Side-chain swaps in a nanobody against a Rhodobacterales DUF6455 protein

The surface this nanobody covers is a patch of helices and adjoining loops, where charged side chains sit among leucines, a valine and several glycines. It belongs to the target, a DUF6455 domain-containing protein from Rhodobacterales.

Target sequence: MSEDAHRAYHEHLLGRMADVLGLDLDLEVDLTRLSRAQVERAVKRCMQCPDPSGCEIWLEEHGAGTDEAPQLCMNKALLEHLRDSY

Starting nanobody (VHH) sequence: EVQLVESGGGLVQPGGSLTLSCAASGFISSGITFAWYRQAPGKKRELVAGILRDGTKMYMDSVKGRFTISRDNAKNSVYLQMNSLRAEDTAVYYCATRTWDGRSSRILFGIVLWGQGTLVTVSS

Structure prediction before any mutation:
Amino acid sequence: MSEDAHRAYHEHLLGRMADVLGLDLDLEVDLTRLSRAQVERAVKRCMQCPDPSGCEIWLEEHGAGTDEAPQLCMNKALLEHLRDSY
Amino acid sequence: EVQLVESGGGLVQPGGSLTLSCAASGFISSGITFAWYRQAPGKKRELVAGILRDGTKMYMDSVKGRFTISRDNAKNSVYLQMNSLRAEDTAVYYCATRTWDGRSSRILFGIVLWGQGTLVTVSS
Repeated sequence: MSEDAHRAYHEHLLGRMADVLGLDLDLEVDLTRLSRAQVERAVKRCMQCPDPSGCEIWLEEHGAGTDEAPQLCMNKALLEHLRDSY
Repeated sequence: EVQLVESGGGLVQPGGSLTLSCAASGFISSGITFAWYRQAPGKKRELVAGILRDGTKMYMDSVKGRFTISRDNAKNSVYLQMNSLRAEDTAVYYCATRTWDGRSSRILFGIVLWGQGTLVTVSS
């Protein structure tokens, strides 16, 4: 898998995770509450996930939405912080 | 496939109020975000307010306390109540939605679908 494809896959998982938690990361950037550097770091953390398949399964199980990210998520702290500041 | 139609713009005096409406038609996946943007002549289009699928509302500092965004999911409609209007609020206001596309690698900068806009003029 190329670096671009690997990154794209994790961008999708991260966007999907945010959506399940009721977040819109693109909107957070537009509101200047999330910088492009923070997005870059979040994508890099997601790319280091030890279990992307487990993430996909979890996302399908929680498609209706939930309040907490799974323990396996490398971005759990960031995403829950964004949600808590609402 | 999805169409957004804004209405409610007009001419008002400073301190006045307007309610903008945005009707969405076509398929919209559950949980998508709606937002209002505005563009004054000679300026870049800027975000005004957003509303998440769970009803959570977000505002730019310049409108916080004066504008209220809301949505009615049963009618696929989004509203912007604008109070205490100022001359600097003069702009074309656009309803926008963000959606998942088949090119998931771009979700963080998502596909934004725009309406045609409705003009708000705040003038004495």

All structures and binding effects here come from a computer model's assessment of the interface, and none is measured. Numbering runs sequentially along each chain and follows no antibody scheme. Every swap is in the binder, and each design is built on and compared with the running best, initially the starting sequence.

1. G50->Y and R53->K change CDR2. The model cannot place the starting nanobody reliably, so neither old residue has assignable contacts. The pair is predicted to be deleterious and is dropped. One swap adds a large ring and the other keeps a positive charge, but the placement remains uncertain and neither can be singled out.

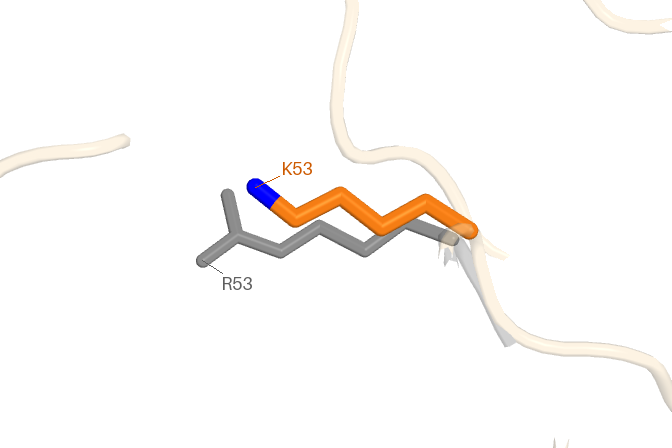
Binder swap R53->K, with the old binder laid onto the new pose, the old side chain gray and the new one orange; target residues, otherwise blue, are too distant to be drawn. Only one of the repeated predictions is pictured each time, with dashes for its possible hydrogen bonds; some don't hold up in repeat predictions, and the text doesn't count them.

2. In CDR3, I107->V shortens a branched side chain and F109->Y adds a hydroxyl to a ring, at positions with no known target partners. By the model, this design is less likely to bind, and the start remains the running best. There is still no dependable pose to explain why.

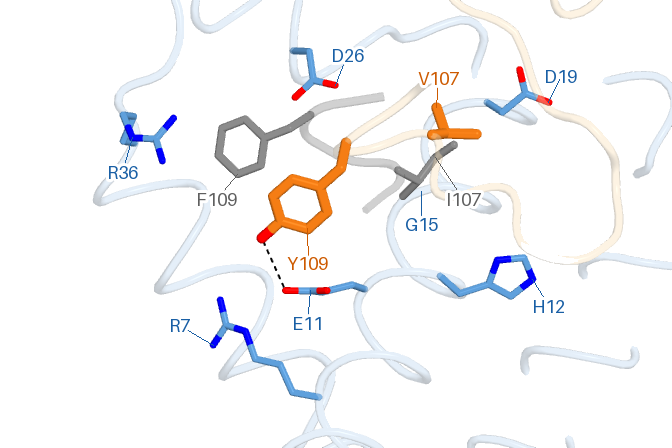
Binder swaps I107->V and F109->Y, shown with target residues including E11, H12, D26 and R36.

3. Y59->W enlarges an aromatic residue in CDR2, while R98->L removes a positive charge from CDR3. What the old residues touch is unresolved. The calculation disfavors the combination, so Y59 and R98 stay. Losing a cation could matter against an acidic surface, but with two swaps and no settled pose, that is conjecture.

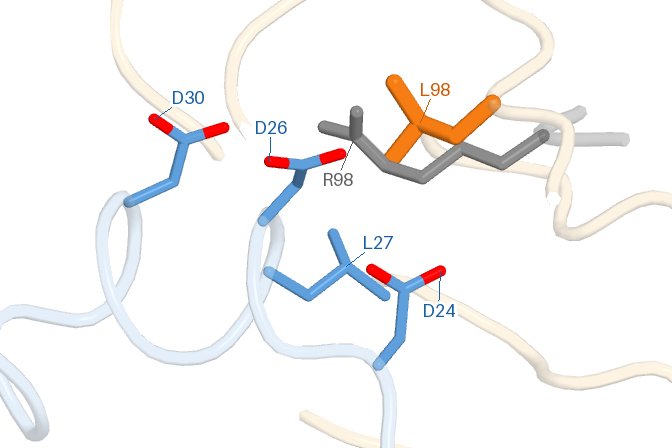
Binder swap R98->L, with target D24, D26, L27 and D30.

4. G110->E puts an acid in place of a CDR3 glycine whose contacts are likewise unknown. The swap is expected to reduce affinity and is discarded. The complex stays poorly defined, so repulsion from the target's acids and loss of glycine's flexibility are only possibilities.

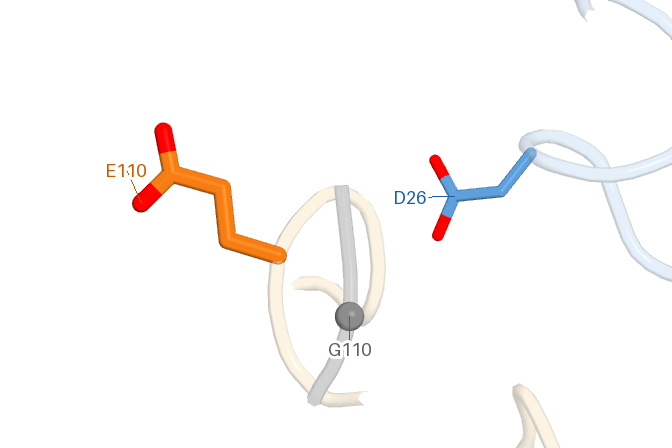
Binder swap G110->E, with target D26.

5. L52->F and Y59->Q add one ring to CDR2 and remove another, again with no established contacts for the old residues. Together they are predicted to be deleterious, leaving the start as the running best. The model finds no convincing placement from which to read a cause.

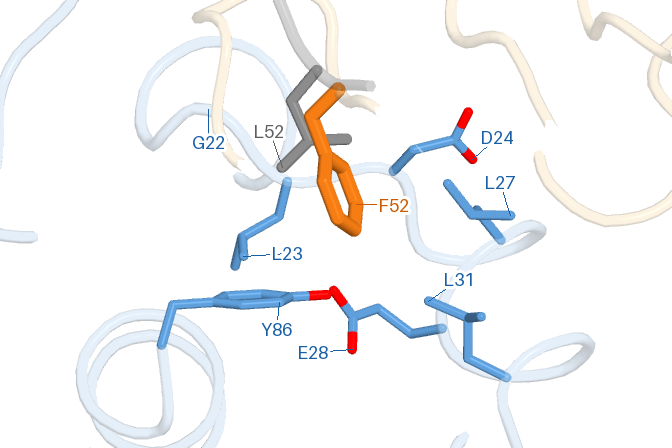
Binder swap L52->F, with target residues including G22, L23, D24 and L27.

6. D54->R reverses a charge in CDR2, and G110->K adds a cation to CDR3. Neither old residue has a defined partner. The modelled interface improves, and this design becomes the running best. A pose now emerges in which binder R54 hydrogen-bonds to the backbone of target V20 and rests against target G65, while binder K110 just grazes target D26. The added positive charge plausibly suits this acidic region, which would also fit the result for glutamate at 110, but the two swaps' contributions cannot be separated.

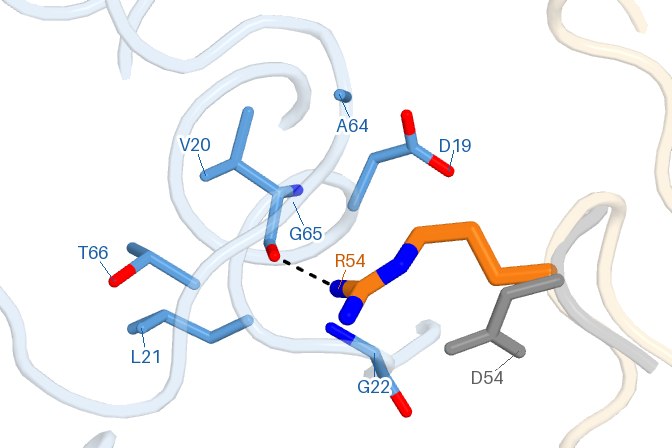
Binder swap D54->R, with the old binder laid onto the new pose and target residues including D19, V20, G65 and T66.

7. F109->Y is made alone, on a CDR3 ring that lies against target E11. It is predicted to be neutral, so F109 stays. The tyrosine keeps that contact, reaches target V39 and makes a backbone hydrogen bond to target D26. Elsewhere, binder R54 bonds to the backbone of target T66 and binder S105 meets target A8, while binder L52 leaves target G22. These changes may offset each other or simply matter little.

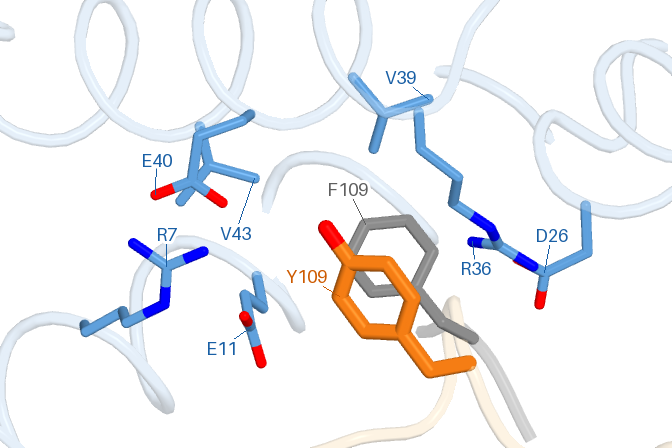
Binder swap F109->Y, with target residues including E11, D26 and V39.

8. I107->S makes a hydrophobic CDR3 residue small and polar. The isoleucine has no consistent contact with the target. The calculation is essentially indifferent, and the running best is unchanged. The serine brushes target E11, and binder L52 loses its contact with target G22. Position 107 appears to contribute little in this pose.

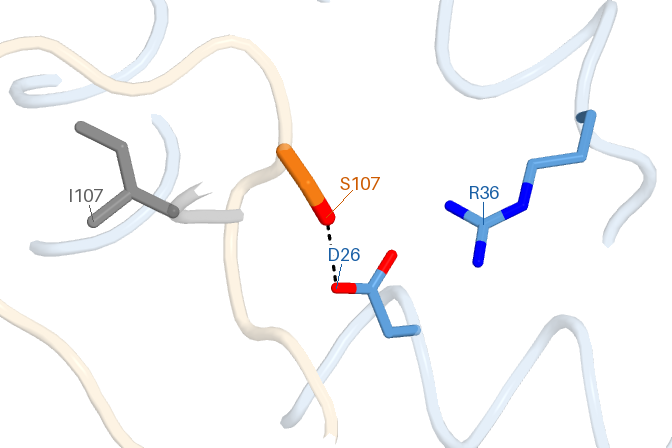
Binder swap I107->S, with the old binder laid onto the new pose and target D26 and R36.

9. G31->I adds a branched side chain to CDR1, where the glycine has no lasting target contact. This swap is expected to enhance affinity and is carried forward. The isoleucine finds no steady partner either, although binder R54 gains a hydrogen bond to the backbone of target T66. That bond also appears in neutral design 7, so it is a weak explanation. An indirect effect on loop shape is possible.

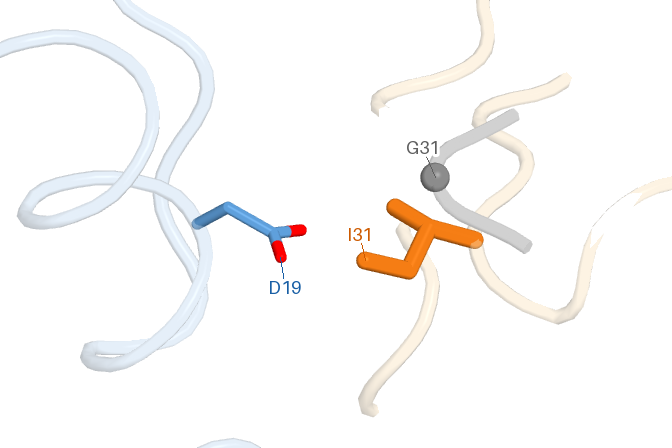
Binder swap G31->I, with target D19.

10. M58->R replaces a CDR2 methionine nestled against target L27, E28, L31 and Y86. The modelled interface is about as good as before, and M58 is retained. Arginine still lies against both leucines and the tyrosine, and it adds a salt bridge to target E28 and a hydrogen bond to target Y86. However, binder T56 loses its bond to the target G22 backbone and its contact with target Y86, and binder W100 parts from target D19. The new polar interactions seem to be paid for by losses elsewhere.

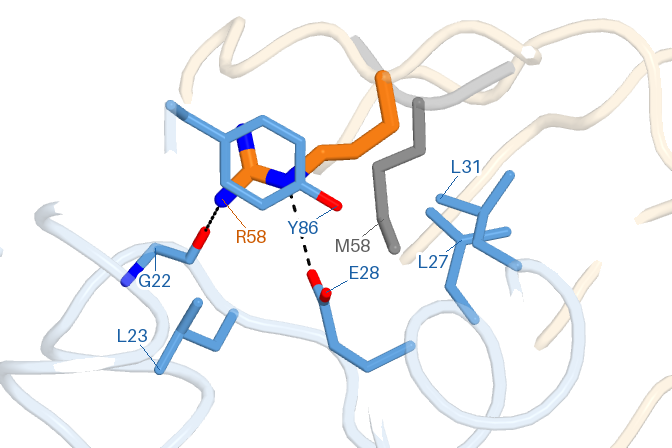
Binder swap M58->R, with target residues including L27, E28, L31 and Y86.

11. L108->P changes a CDR3 leucine that leans on target V39. The calculation favors the swap, which joins the running best. Proline gives up that contact and only skims target H12, while target D19 gains packing from binder R53 and loses it from binder W100. Since proline restricts the backbone, the benefit may come from how it shapes CDR3.

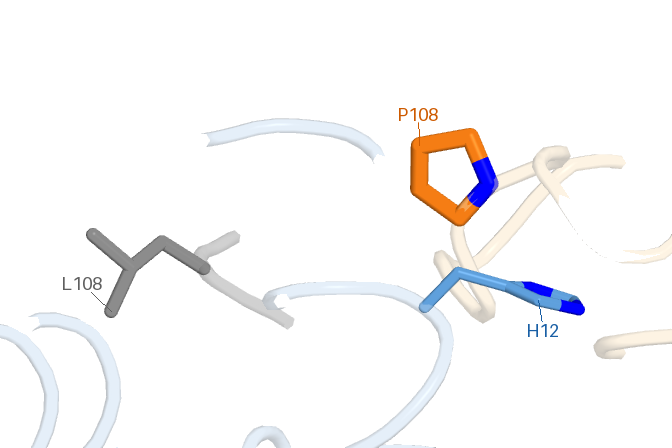
Binder swap L108->P, with the old binder laid onto the new pose and target H12.

12. T33->N in CDR1 comes with G102->V in CDR3. The threonine hydrogen-bonds to target D24 and touches target L27, whereas the glycine has no regular partner. By the model, this design is more likely to bind, and both swaps are kept. Asparagine preserves the hydrogen bond but loses the leucine contact, valine makes no steady contact, and binder W100 stops resting on target R16. The contacts do not explain the gain, and neither swap can claim it alone.

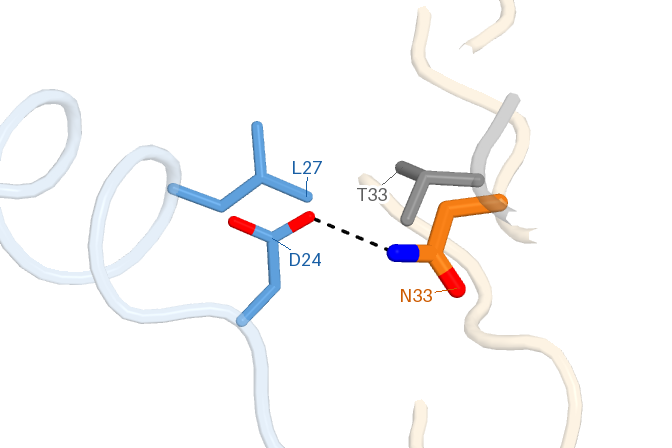
Binder swap T33->N, with target D24 and L27.

13. S105->T adds a methyl group to a CDR3 serine in glancing contact with target R16. Expected affinity hardly changes, so the serine stays. Threonine makes a similarly faint contact with target E60, and binder R98 picks up target L27. Position 105 is probably too peripheral for such a small change to count.

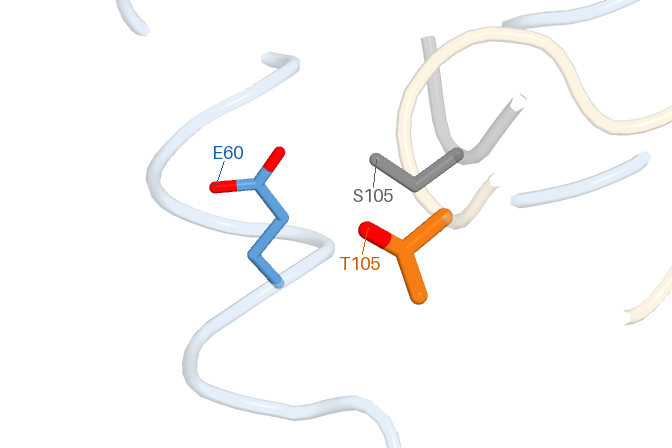
Binder swap S105->T, with target E60.

14. R53->A and R54->W replace neighboring CDR2 arginines. Binder R53 forms a salt bridge with target D19 and a hydrogen bond to the target G63 backbone. Binder R54 bonds to the backbones of target V20 and T66, lies along target G22, G65 and T66, and pairs with target D67, though it is also near the like charge of target R83. The modelled interface deteriorates sharply, and both swaps are dropped. Alanine holds no steady contact. Tryptophan spreads over target V20 to G22, A64 to T66 and R83, and bonds to the target A64 backbone, while binder L52 and I107 gain target G22 and Y9, respectively. All that packing apparently fails to replace the arginines' polar interactions, although the bulky ring could itself be a burden.

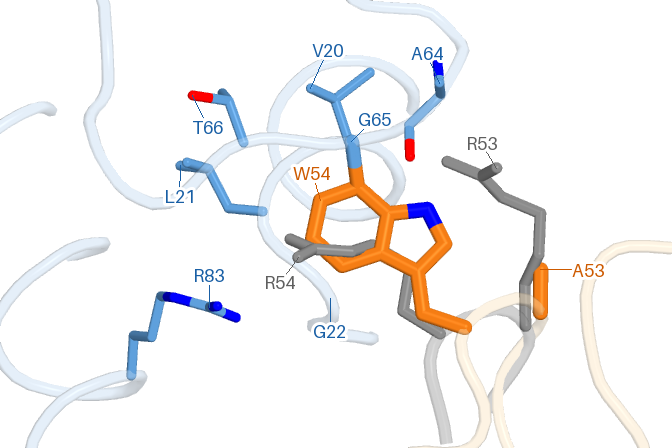
Binder swaps R53->A and R54->W, with target residues including V20, G22, A64, T66 and R83.

15. R54->L changes only the arginine that bonds to the target V20 and T66 backbones and sits near target D67 and R83. The swap is predicted to be beneficial and enters the running best. Leucine fits against target V20, G22 and A64, and binder R98 gains contact with target L27. A compact hydrophobic side chain may suit this spot because it avoids both repulsion from target R83 and the cost of partly burying a charge. Position 54 evidently needs no cation, which points to the loss of R53 or the size of tryptophan as the trouble in design 14.

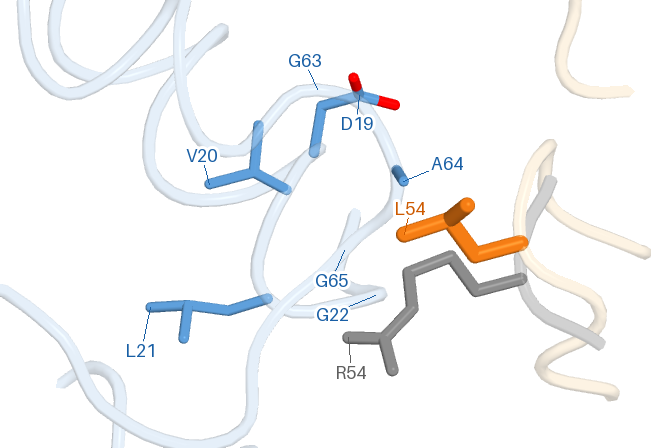
Binder swap R54->L, with target residues including V20, G22 and A64.

16. I32->L in CDR1 is combined with M58->R. The isoleucine has no stable target contact, and the methionine sits against target L27, E28, L31 and Y86. This pair is disfavored by the calculation and is not kept. Leucine finds no steady partner, while arginine repeats its contacts from design 10. Binder T56 loses target Y86, and binder W100 loses target H12. The earlier neutral result for M58->R casts suspicion on I32->L, but the surrounding sequence has since changed, so the cause remains open.

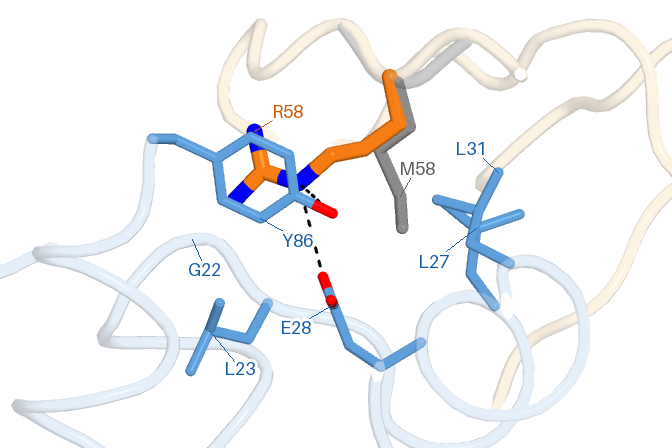
Binder swap M58->R, with target G22, L23, L27, E28, L31 and Y86.

The overall best is design 15, which differs from the start by G31->I, T33->N, D54->L, G102->V, L108->P and G110->K. By the model, it is far more likely to bind than the start, and its interface is predicted with confidence.

Final sequence: EVQLVESGGGLVQPGGSLTLSCAASGFISSIINFAWYRQAPGKKRELVAGILRLGTKMYMDSVKGRFTISRDNAKNSVYLQMNSLRAEDTAVYYCATRTWDVRSSRIPFKIVLWGQGTLVTVSS

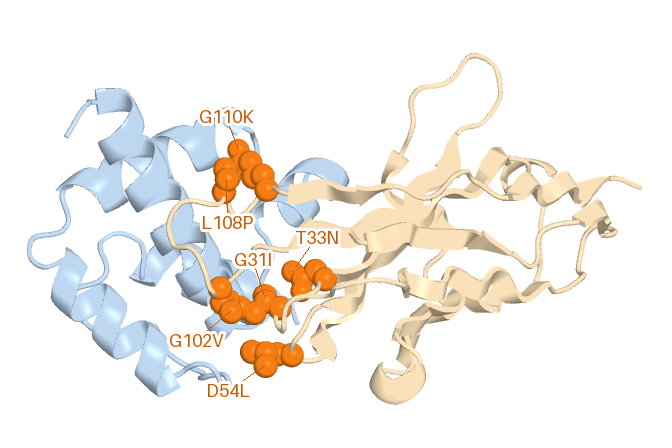
The whole final complex, with the target pale blue, the binder pale orange and the side chains that differ from the start as orange spheres.

For this target, the predictions favor cations and hydrogen-bond donors facing its aspartates. Binder R53 pairs with target D19, binder R98 bridges target D26 and D30, and binder K110 lies against target D26. Binder N33 and framework Y37 hydrogen-bond to target D24 and D30, respectively, and binder T56 to the target G22 backbone.

Around these, the modelled interface uses mostly medium-sized hydrophobic side chains. Binder L54 covers target V20, G22 and A64, and binder L52 meets target L23 and D24. Binder M58 and framework L47 share target L27 and L31, while binder W100 lays its ring on target H12 and G15. Among these polar and hydrophobic choices, only leucine at 54 is supported by a single-swap gain. The calculation also favors isoleucine at binder position 31 and proline at 108, perhaps for loop shape.

The predictions argue against an acid at binder position 110 and, less certainly because the swaps come in pairs, against removing R53 or R98 or putting large rings at 50, 52 or 54. They give no reward for extra contacts alone, as tyrosine at 109 and arginine at 58 show.